The binder covers a surface of an acetyltransferase (GNAT) family protein from Caproicibacter that takes in one face of a helix, parts of several strands and a loop rich in charged residues. The structures here are models, so every effect on binding is a prediction rather than a measurement.

Target sequence: MELLIRTAGKSDYGAVHELLCCLHRLHVSARPDVFAEADPMTEEEYASLLENAGKFTIVAQEKEGGVAGFCSVTLRSPSERPELKKRTVAFVNDLCVMERLRNRGIGKRLLEEARNISRRKGAESMELTVWSFNRAAYRLYREMGMSERSIILEQRL

Starting binder, an 87-residue minibinder: GLTTYEKVRRMKRAVQEGDEAEARRLLDDMMAQIASGMSPFEFLDRFEQAAAEVFDVETGKYMKRQMRQILKMPPEERLRAVLELFR

The two are predicted to dock like this:
């Protein structure tokens, strides 16, 4: 499969929105007690995302097809908490791949490019969160060399 | 002045304690940053990061989306919306 990894544009909203809706449905299905049905990103929010210089968004486009996946990243300002050392962090907001195209290395390629861009922009590390039920994403992140930095535990009462 | 992190942390406390005068002062400080030239994008990114550190990442995402809508409100409506956001 030939893929072009490129900067997202305004015309990609429809494809990005569909990917986000699919991911959100996974979250709602896995934890309906936590996640409500909702629009994960309006077109206005998408336009704002693209205009924000502190963020970048890339898509993986099939050579003779549509957008197969996307990744958005925030280049964080150093934490203002006085007890934390100041670090430049790239935070992955979203990494989504079309369901029918998963397990073909597209997520890995998107994350690799996001990592390269982040390093060029001065980030010292890359961080994200993943819900425990999303085992496929967790396996990808571990394969890419990411390690756990903190864990949120839950108990129903 | 206070950092965005400190403003969010103190807003959480003010709302928890029912201290609307303090909540209003903190809101006025945040609006003054934007009025003095901080872009709304930069403010919202700092606000999200601060909220994520005070609460958690998912709460930070939610509160940023809500704050974006609050910034579109008439100034006189913002305090009530902020009090509800932090409840």
């Amino acid at each position: 499969m030939e893929l072009l990894i490129r900067t997202a544009g305004k015309s990609d909203y429809g494809a990005v929105h569909e990917l986000l809706c699919c991911l959100h449905r996974l979250h709602v299905s896995a934890r309906p007690d936590v996640f409500a049905e909702a629009d994960p990103m309006t077109e206005e929010e998408y336009a704002s995302l693209l205009e924000n210089a502190g963020k970048f968004t890339i898509v993986a486009q099939e050579k003779e097809g549509g957008v197969a996946g996307f990744c958005s990243v925030t280049l964080r300002s150093p934490s203002e908490r006085p007890e934390l050392k100041k670090r430049t962090v790239a935070f992955v907001n979203d990494l989504c791949v079309m369901e029918r195209l998963r397990n073909r290395g597209i997520g890995k390629r998107l994350l690799e490019e996001a990592r390269n861009i982040s390093r060029r922009k001065g980030a010292e590390s890359m961080e994200l969160t993943v819900w425990s039920f999303n085992r496929a994403a967790y396996r990808l992140y571990r394969e890419m060399g990411m390690s756990e930095r903190s864990i949120i535990l839950e108990q129903r009462l | 002045g206070l950092t965005t992190y400190e403003k969010v942390r103190r807003m959480k406390r003010a709302v928890q304690e029912g201290d609307e005068a303090e909540a209003r002062r903190l809101l006025d400080d945040m609006m003054a940053q934007i009025a003095s030239g901080m872009s709304p994008f930069e403010f919202l990114d700092r606000f999200e990061q601060a909220a994520a550190e005070v609460f958690d990442v998912e709460t930070g995402k939610y509160m940023k989306r809500q704050m974006r809508q609050i910034l579109k409100m008439p100034p006189e409506e913002r305090l009530r919306a902020v009090l509800e956001l932090f409840r």

Each trial is compared with the baseline, the best design up to that point. Substitutions always refer to the binder.

## Trial 1: Positions 41 and 64

Q: Binder Phe41, in helix 3, rests against target Ser48, Glu51 and Asn52, while Lys64, in helix 4, has no lasting contact. What do F41E and K64Y do?

A: The pair is predicted to be beneficial and enters the baseline. Glu41 only grazes target Ser48 and Asn52, and Tyr64 brushes target Lys55, which gains a salt bridge with binder Glu48. That bridge may help, though neither substitution can be credited alone.

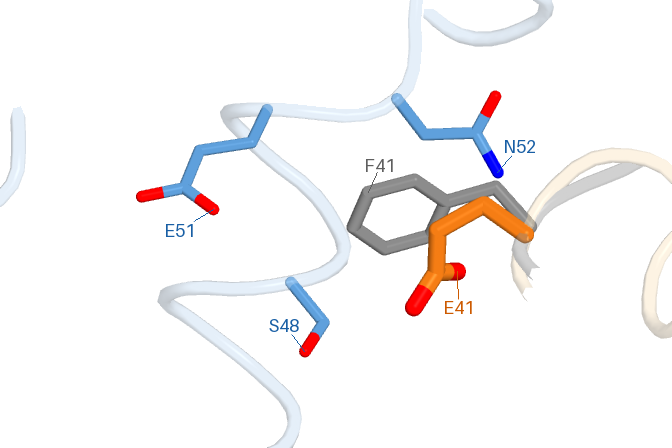
F41E beside target Ser48, Glu51 and Asn52, with the old side chain gray, the new one orange and target residues blue. Throughout, dashed lines are the polar contacts of just the one model drawn; some don't hold up in repeat predictions, and the text doesn't count them.

## Trial 2: Positions 57 and 58

Q: In binder helix 4, Val57 lies against target Phe91 and Thr129, and Glu58 against target Trp131. How do V57K and E58W fare?

A: Predicted affinity decreases sharply, and no reliable binding arrangement emerges. A charge beside the phenylalanine ring, or added bulk beside the tryptophan, could be responsible.

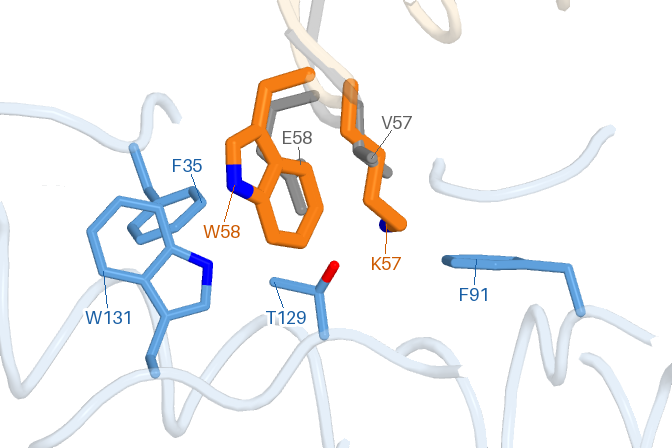
V57K and E58W near target Phe91, Thr129 and Trp131.

## Trial 3: Positions 5, 41, 45 and 58

Q: Binder Tyr5, in helix 1, contacts target Glu80 and Arg81, and Asp45, in helix 3, bonds to target Asn52 and Lys55. Glu41 and Glu58 sit as before. What follows from Y5E, E41K, D45G and E58L?

A: A large predicted loss follows, with the binder's placement uncertain. Glu5 might repel target Glu80, and glycine removes Asp45's side-chain bonds while tending to loosen helices.

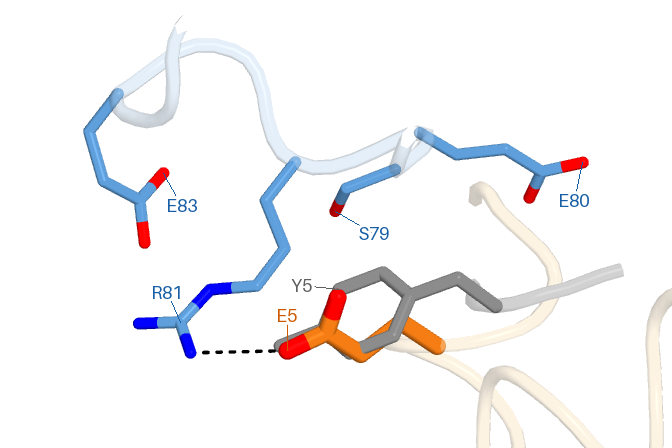
Y5E near target Glu80 and Arg81.

## Trial 4: Positions 5 and 49

Q: Binder Gln49, in helix 3, leans on target Arg76 and hydrogen-bonds to the Ser77 backbone. What if Q49R accompanies Y5R, replacing the tyrosine against target Glu80 and Arg81?

A: This is a much poorer predicted binder, with no dependable docked structure. Both arginines would land near target arginines, so repulsion is plausible.

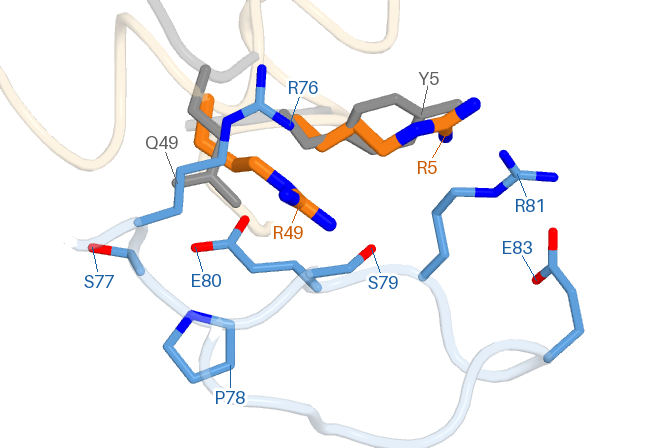
Q49R and Y5R near target Arg76, Ser77, Glu80 and Arg81.

## Trial 5: Positions 3, 45, 53 and 64

Q: Binder Thr3 touches target Glu80, and Glu53, in helix 3, hydrogen-bonds to target Ser79 and lies against Arg81. Asp45 and Tyr64 both reach target Lys55. What do T3F, D45E, E53N and Y64W bring?

A: The design scores far below the baseline. Its modeled position is too uncertain to reveal a cause, though Asn53 gives up a negative charge near target arginines.

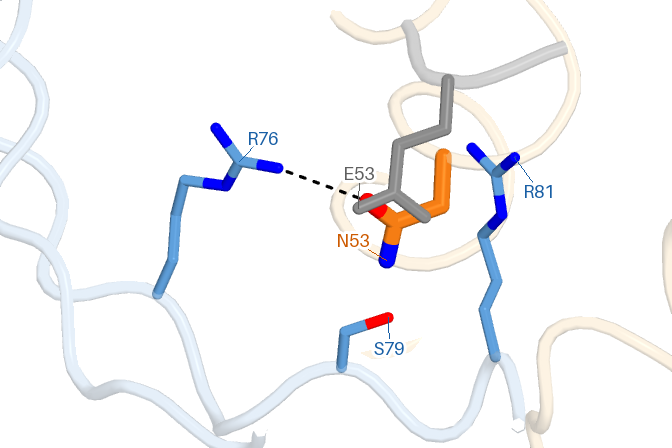
E53N near target Arg76, Ser79 and Arg81.

## Trial 6: Positions 58 and 61

Q: Binder Glu58 meets target Trp131, and Lys61, also in helix 4, skims target Asn93. How do E58I and K61E compare?

A: They are predicted to be strongly deleterious. Ile58 still meets the tryptophan, while Glu61 loses the faint contact. Such small contact changes do not explain the drop.

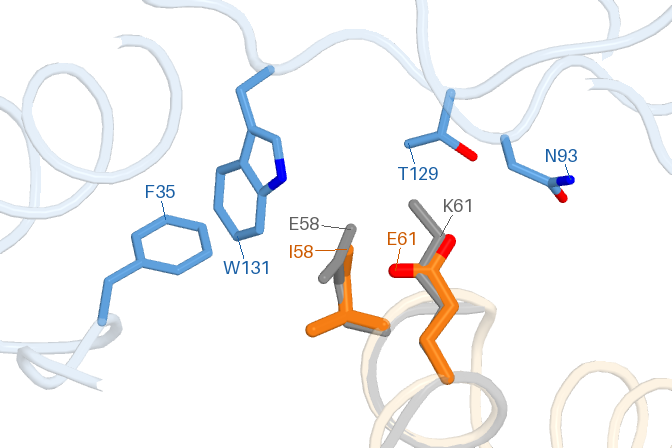
E58I and K61E near target Asn93 and Trp131.

## Trial 7: Positions 41, 45, 57 and 64

Q: Binder Glu41, Asp45 and Tyr64 face the target around Asn52 and Lys55, and Val57 sits on target Phe91 and Thr129. What comes of E41T, D45E, V57I and Y64N?

A: Predicted affinity decreases. Thr41 and Glu45 contact target Asn52, and Ile57 keeps valine's partners. However, Asn64 loses contact, and target Lys55 loses its salt bridges to binder positions 45 and 48, which may account for the decline.

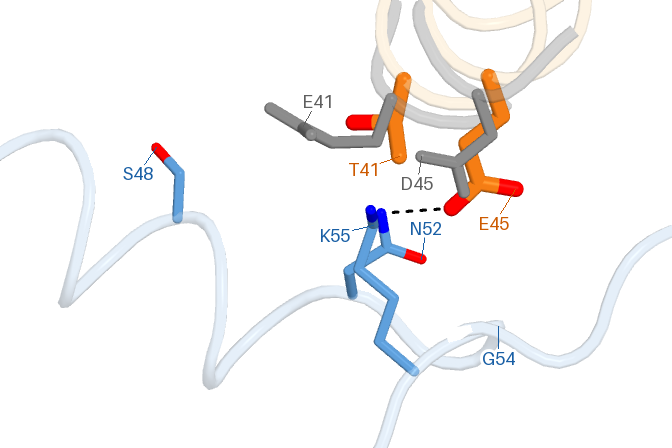
D45E and E41T near target Ser48, Asn52 and Lys55.

## Trial 8: Positions 49, 57, 60 and 82

Q: Binder Gln49 engages target Arg76 and Ser77, and Val57 target Phe91 and Thr129, while Gly60 and Val82 have no stable target contact. What about Q49W, V57M, G60A and V82I?

A: The result is a predicted loss. Trp49 lies against target Arg76 and Ser79 without the Ser77 hydrogen bond, and Met57 retains only Phe91. Ala60 and Ile82 add no contacts. The larger interface side chains may fit less well.

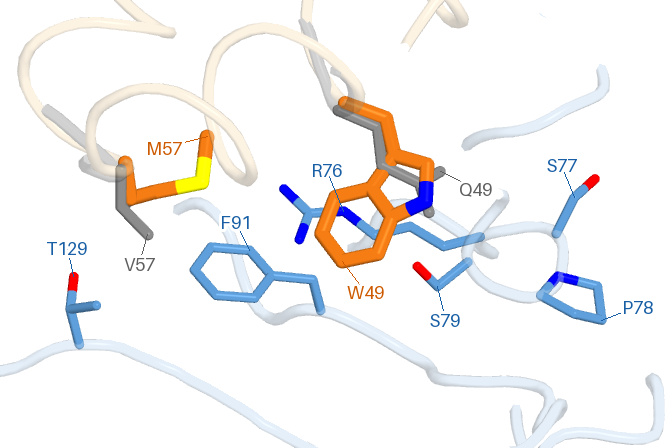
Q49W and V57M near target Arg76, Ser77, Ser79, Phe91 and Thr129.

## Trial 9: Positions 49 and 65

Q: Binder Arg65, in helix 4, hydrogen-bonds to the target's Asp39 backbone and pairs with target Glu45. What happens with R65A plus Q49L, replacing the glutamine bonded to target Ser77?

A: The design is a poorer predicted binder. Leu49 still touches target Arg76, but its side chain cannot hydrogen-bond, and Ala65 reaches nothing. The missing polar bonds are the likely cost.

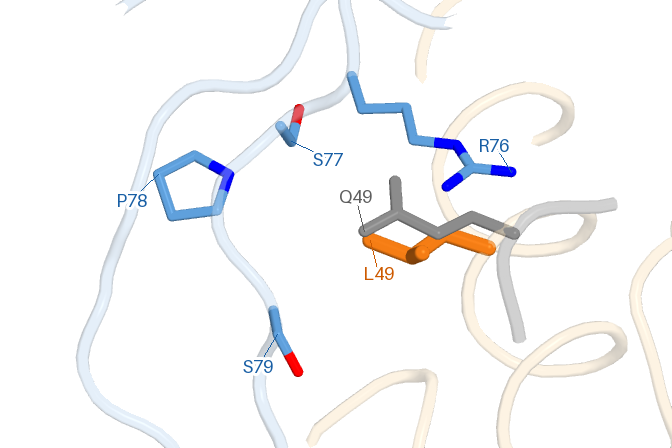
Q49L near target Arg76 and Ser77.

## Trial 10: Positions 41 and 57

Q: Binder Glu41 lightly touches target Ser48 and Asn52, and Val57 meets target Phe91 and Thr129. What is the effect of E41D and V57F?

A: The pair is predicted to be neutral, so the baseline stays. Asp41 settles against target Asn52, and Phe57 keeps both partners, suggesting room for an aromatic ring.

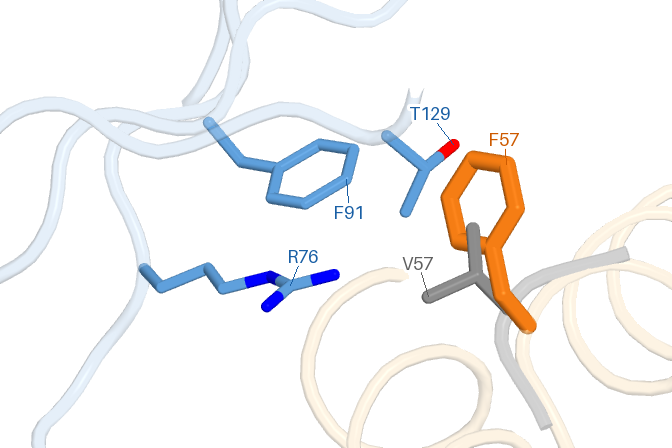
V57F near target Phe91 and Thr129.

## Trial 11: Positions 4 and 45

Q: Binder Thr4, in helix 1, bonds through its backbone to target Glu80. Asp45 hydrogen-bonds to target Asn52 and forms a salt bridge with Lys55. How do T4V and D45N fare?

A: Predicted affinity increases, and both are carried forward. Val4 keeps the backbone bond, and Asn45 keeps the Asn52 bond without the salt bridge. Binder Tyr64 now hydrogen-bonds to target Asn52, while Glu41 rests on it and bonds to the target's Ala53 backbone. This richer network may outweigh the lost charge pair.

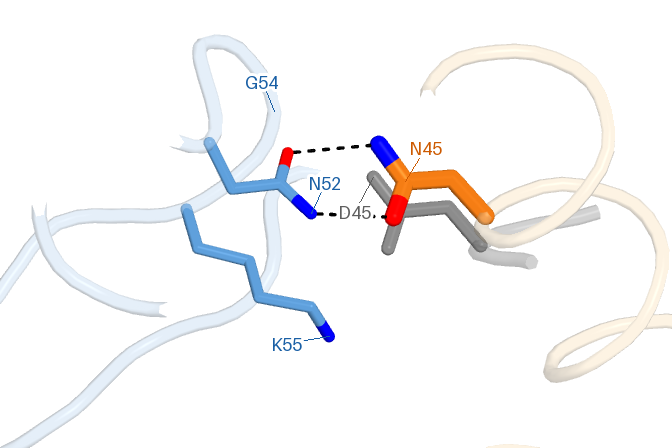
D45N near target Asn52 and Lys55.

## Trial 12: Positions 45 and 65

Q: Binder Asn45 bonds to target Asn52, and Arg65 to target Asp39 and Glu45. What do N45S and R65E do?

A: They bring a large predicted loss. Glu65 sits against target Glu45, probably turning attraction into repulsion. Ser45 bonds to target Ser77 instead, binder Gln49 shifts its hydrogen bond to Arg76, and Val57 leaves Thr129.

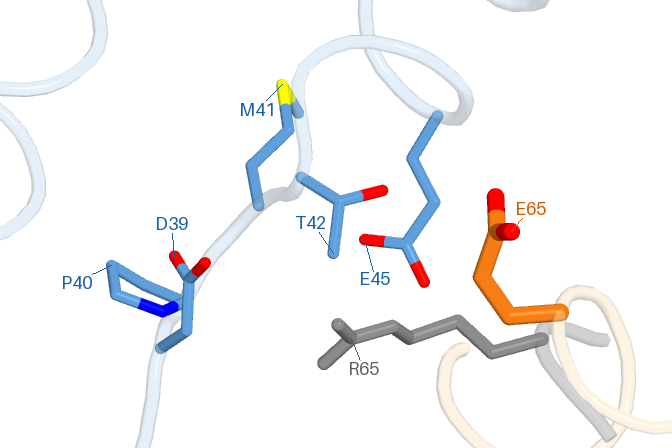
R65E near target Asp39 and Glu45.

## Trial 13: Positions 11 and 53

Q: Binder Met11, in helix 1, has no regular target contact, whereas Glu53 meets target Ser79 and Arg81. How do M11L and E53D compare?

A: The design scores below the baseline. Leu11 adds no contact, and Asp53 bonds to both target residues. Binder Tyr5 gains target Pro82, but Gln49 loses its Ser77 hydrogen bond and Val57 its Thr129 contact. The shorter acid may pull the interface out of register.

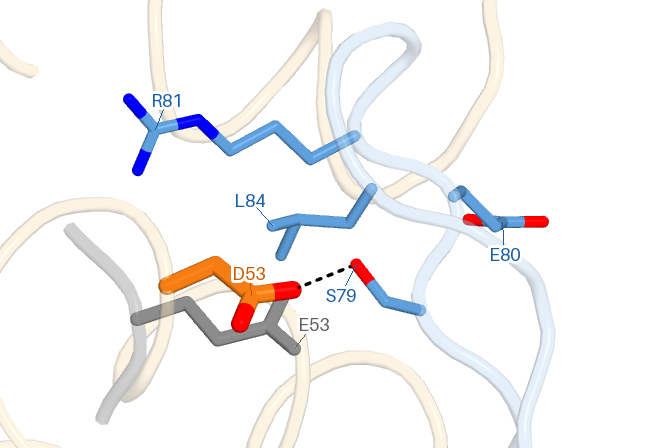
E53D near target Ser79 and Arg81.

## Trial 14: Positions 38, 41, 55 and 67

Q: Binder Glu41 contacts target Asn52 and Ala53, while Met38, Phe55 and Met67 make no consistent target contact. What follows from M38E, E41N, F55Y and M67L?

A: A predicted gain follows, and all four join the baseline. Asn41 keeps only the Asn52 contact, and the other three still lack partners. Binder Arg68 gives up its bonds to target Glu44 and Ser48, now simply resting on the serine. These contacts leave the improvement unexplained.

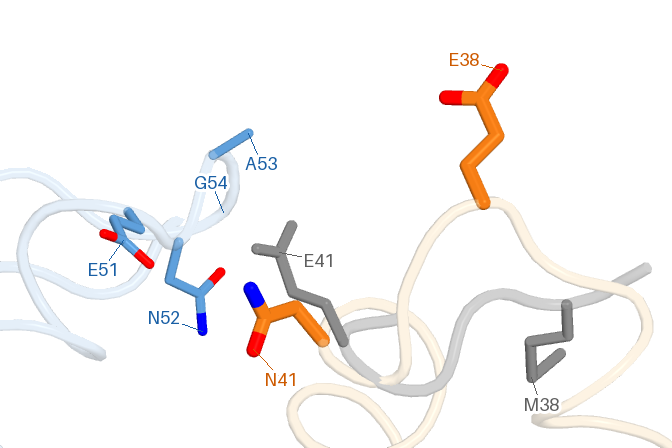
E41N and M38E with target Glu51, Asn52 and Ala53.

## Trial 15: Positions 45 and 65

Q: With binder Asn45 bonded to target Asn52, and Arg65 to target Asp39 and Glu45, what do N45T and R65H bring?

A: Predicted affinity decreases steeply. Thr45 preserves its hydrogen bond, but His65 merely lies against target Glu45 and Leu49. Despite contacts gained elsewhere, the shorter, mostly uncharged histidine seems a poor stand-in for arginine.

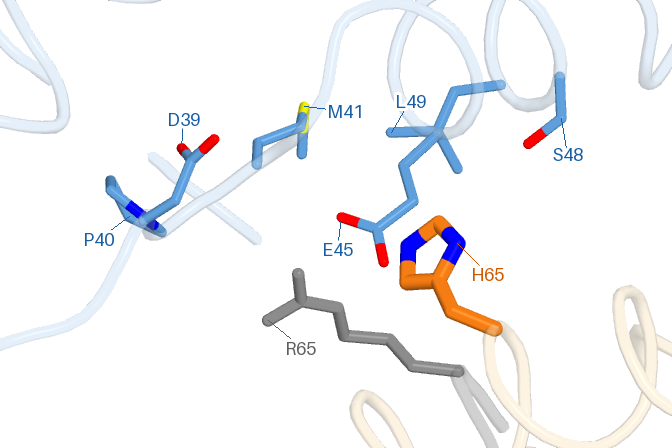
R65H near target Asp39, Glu45 and Leu49.

## Trial 16: Positions 46 and 64

Q: Binder Arg46, in helix 3, forms a salt bridge with target Glu80. Tyr64 hydrogen-bonds to target Asn52 and leans on Lys55. What about R46A and Y64W?

A: They are predicted to be highly deleterious. Ala46 loses contact, and Trp64 keeps only Lys55. Either missing bond could matter, and binder Arg68's renewed bonds to target Glu44 and Ser48 evidently do not compensate.

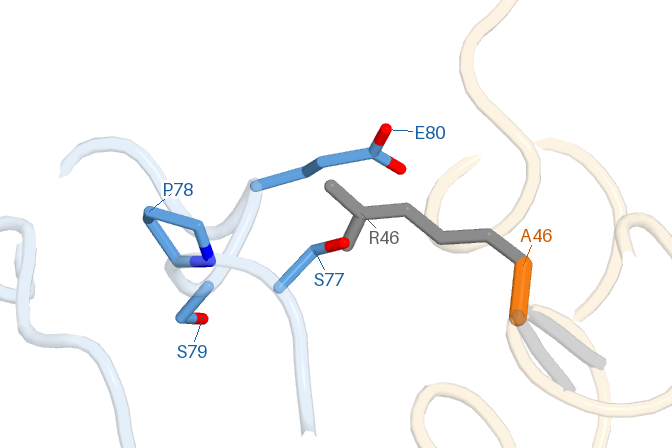
R46A near target Ser79 and Glu80.

## The resulting design

The best design comes from trial 14 and carries T4V, M38E, F41N, D45N, F55Y, K64Y and M67L. It is a far better predicted binder than the start, with a confidently modeled interface.

Final sequence: GLTVYEKVRRMKRAVQEGDEAEARRLLDDMMAQIASGESPNEFLNRFEQAAAEVYDVETGKYMYRQLRQILKMPPEERLRAVLELFR

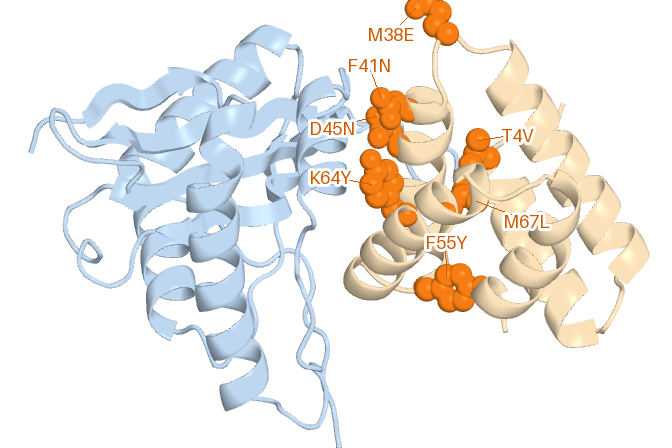
The final complex, with the target pale blue, the binder pale orange and side chains that differ from the start as orange spheres.

## What the target wants

Since substitutions come in groups, preferences at single positions are inferences. The predictions favor positive side chains facing the target's acids: binder Arg65 at Glu45 and the Asp39 backbone, Arg46 at Glu80, and the untested Lys72 at Glu44. Around target Asn52 and Lys55, they favor binder Asn41, Asn45 and Tyr64, with Glu48 supplying a salt bridge.

Along the target stretch from Arg76 to Arg81, they favor backbone bonds from binder positions 4 and 5, tyrosine at 5, and the hydrogen bonds of Gln49 and Glu53. Binder position 57 suits a nonpolar residue, valine or phenylalanine, against target Phe91 and Thr129.

The predictions argue against placing like charges together, replacing binder Arg65, Arg46 or Glu58, shortening Glu53, and trading the hydrogen bonds of Gln49 or Tyr64 for nonpolar bulk.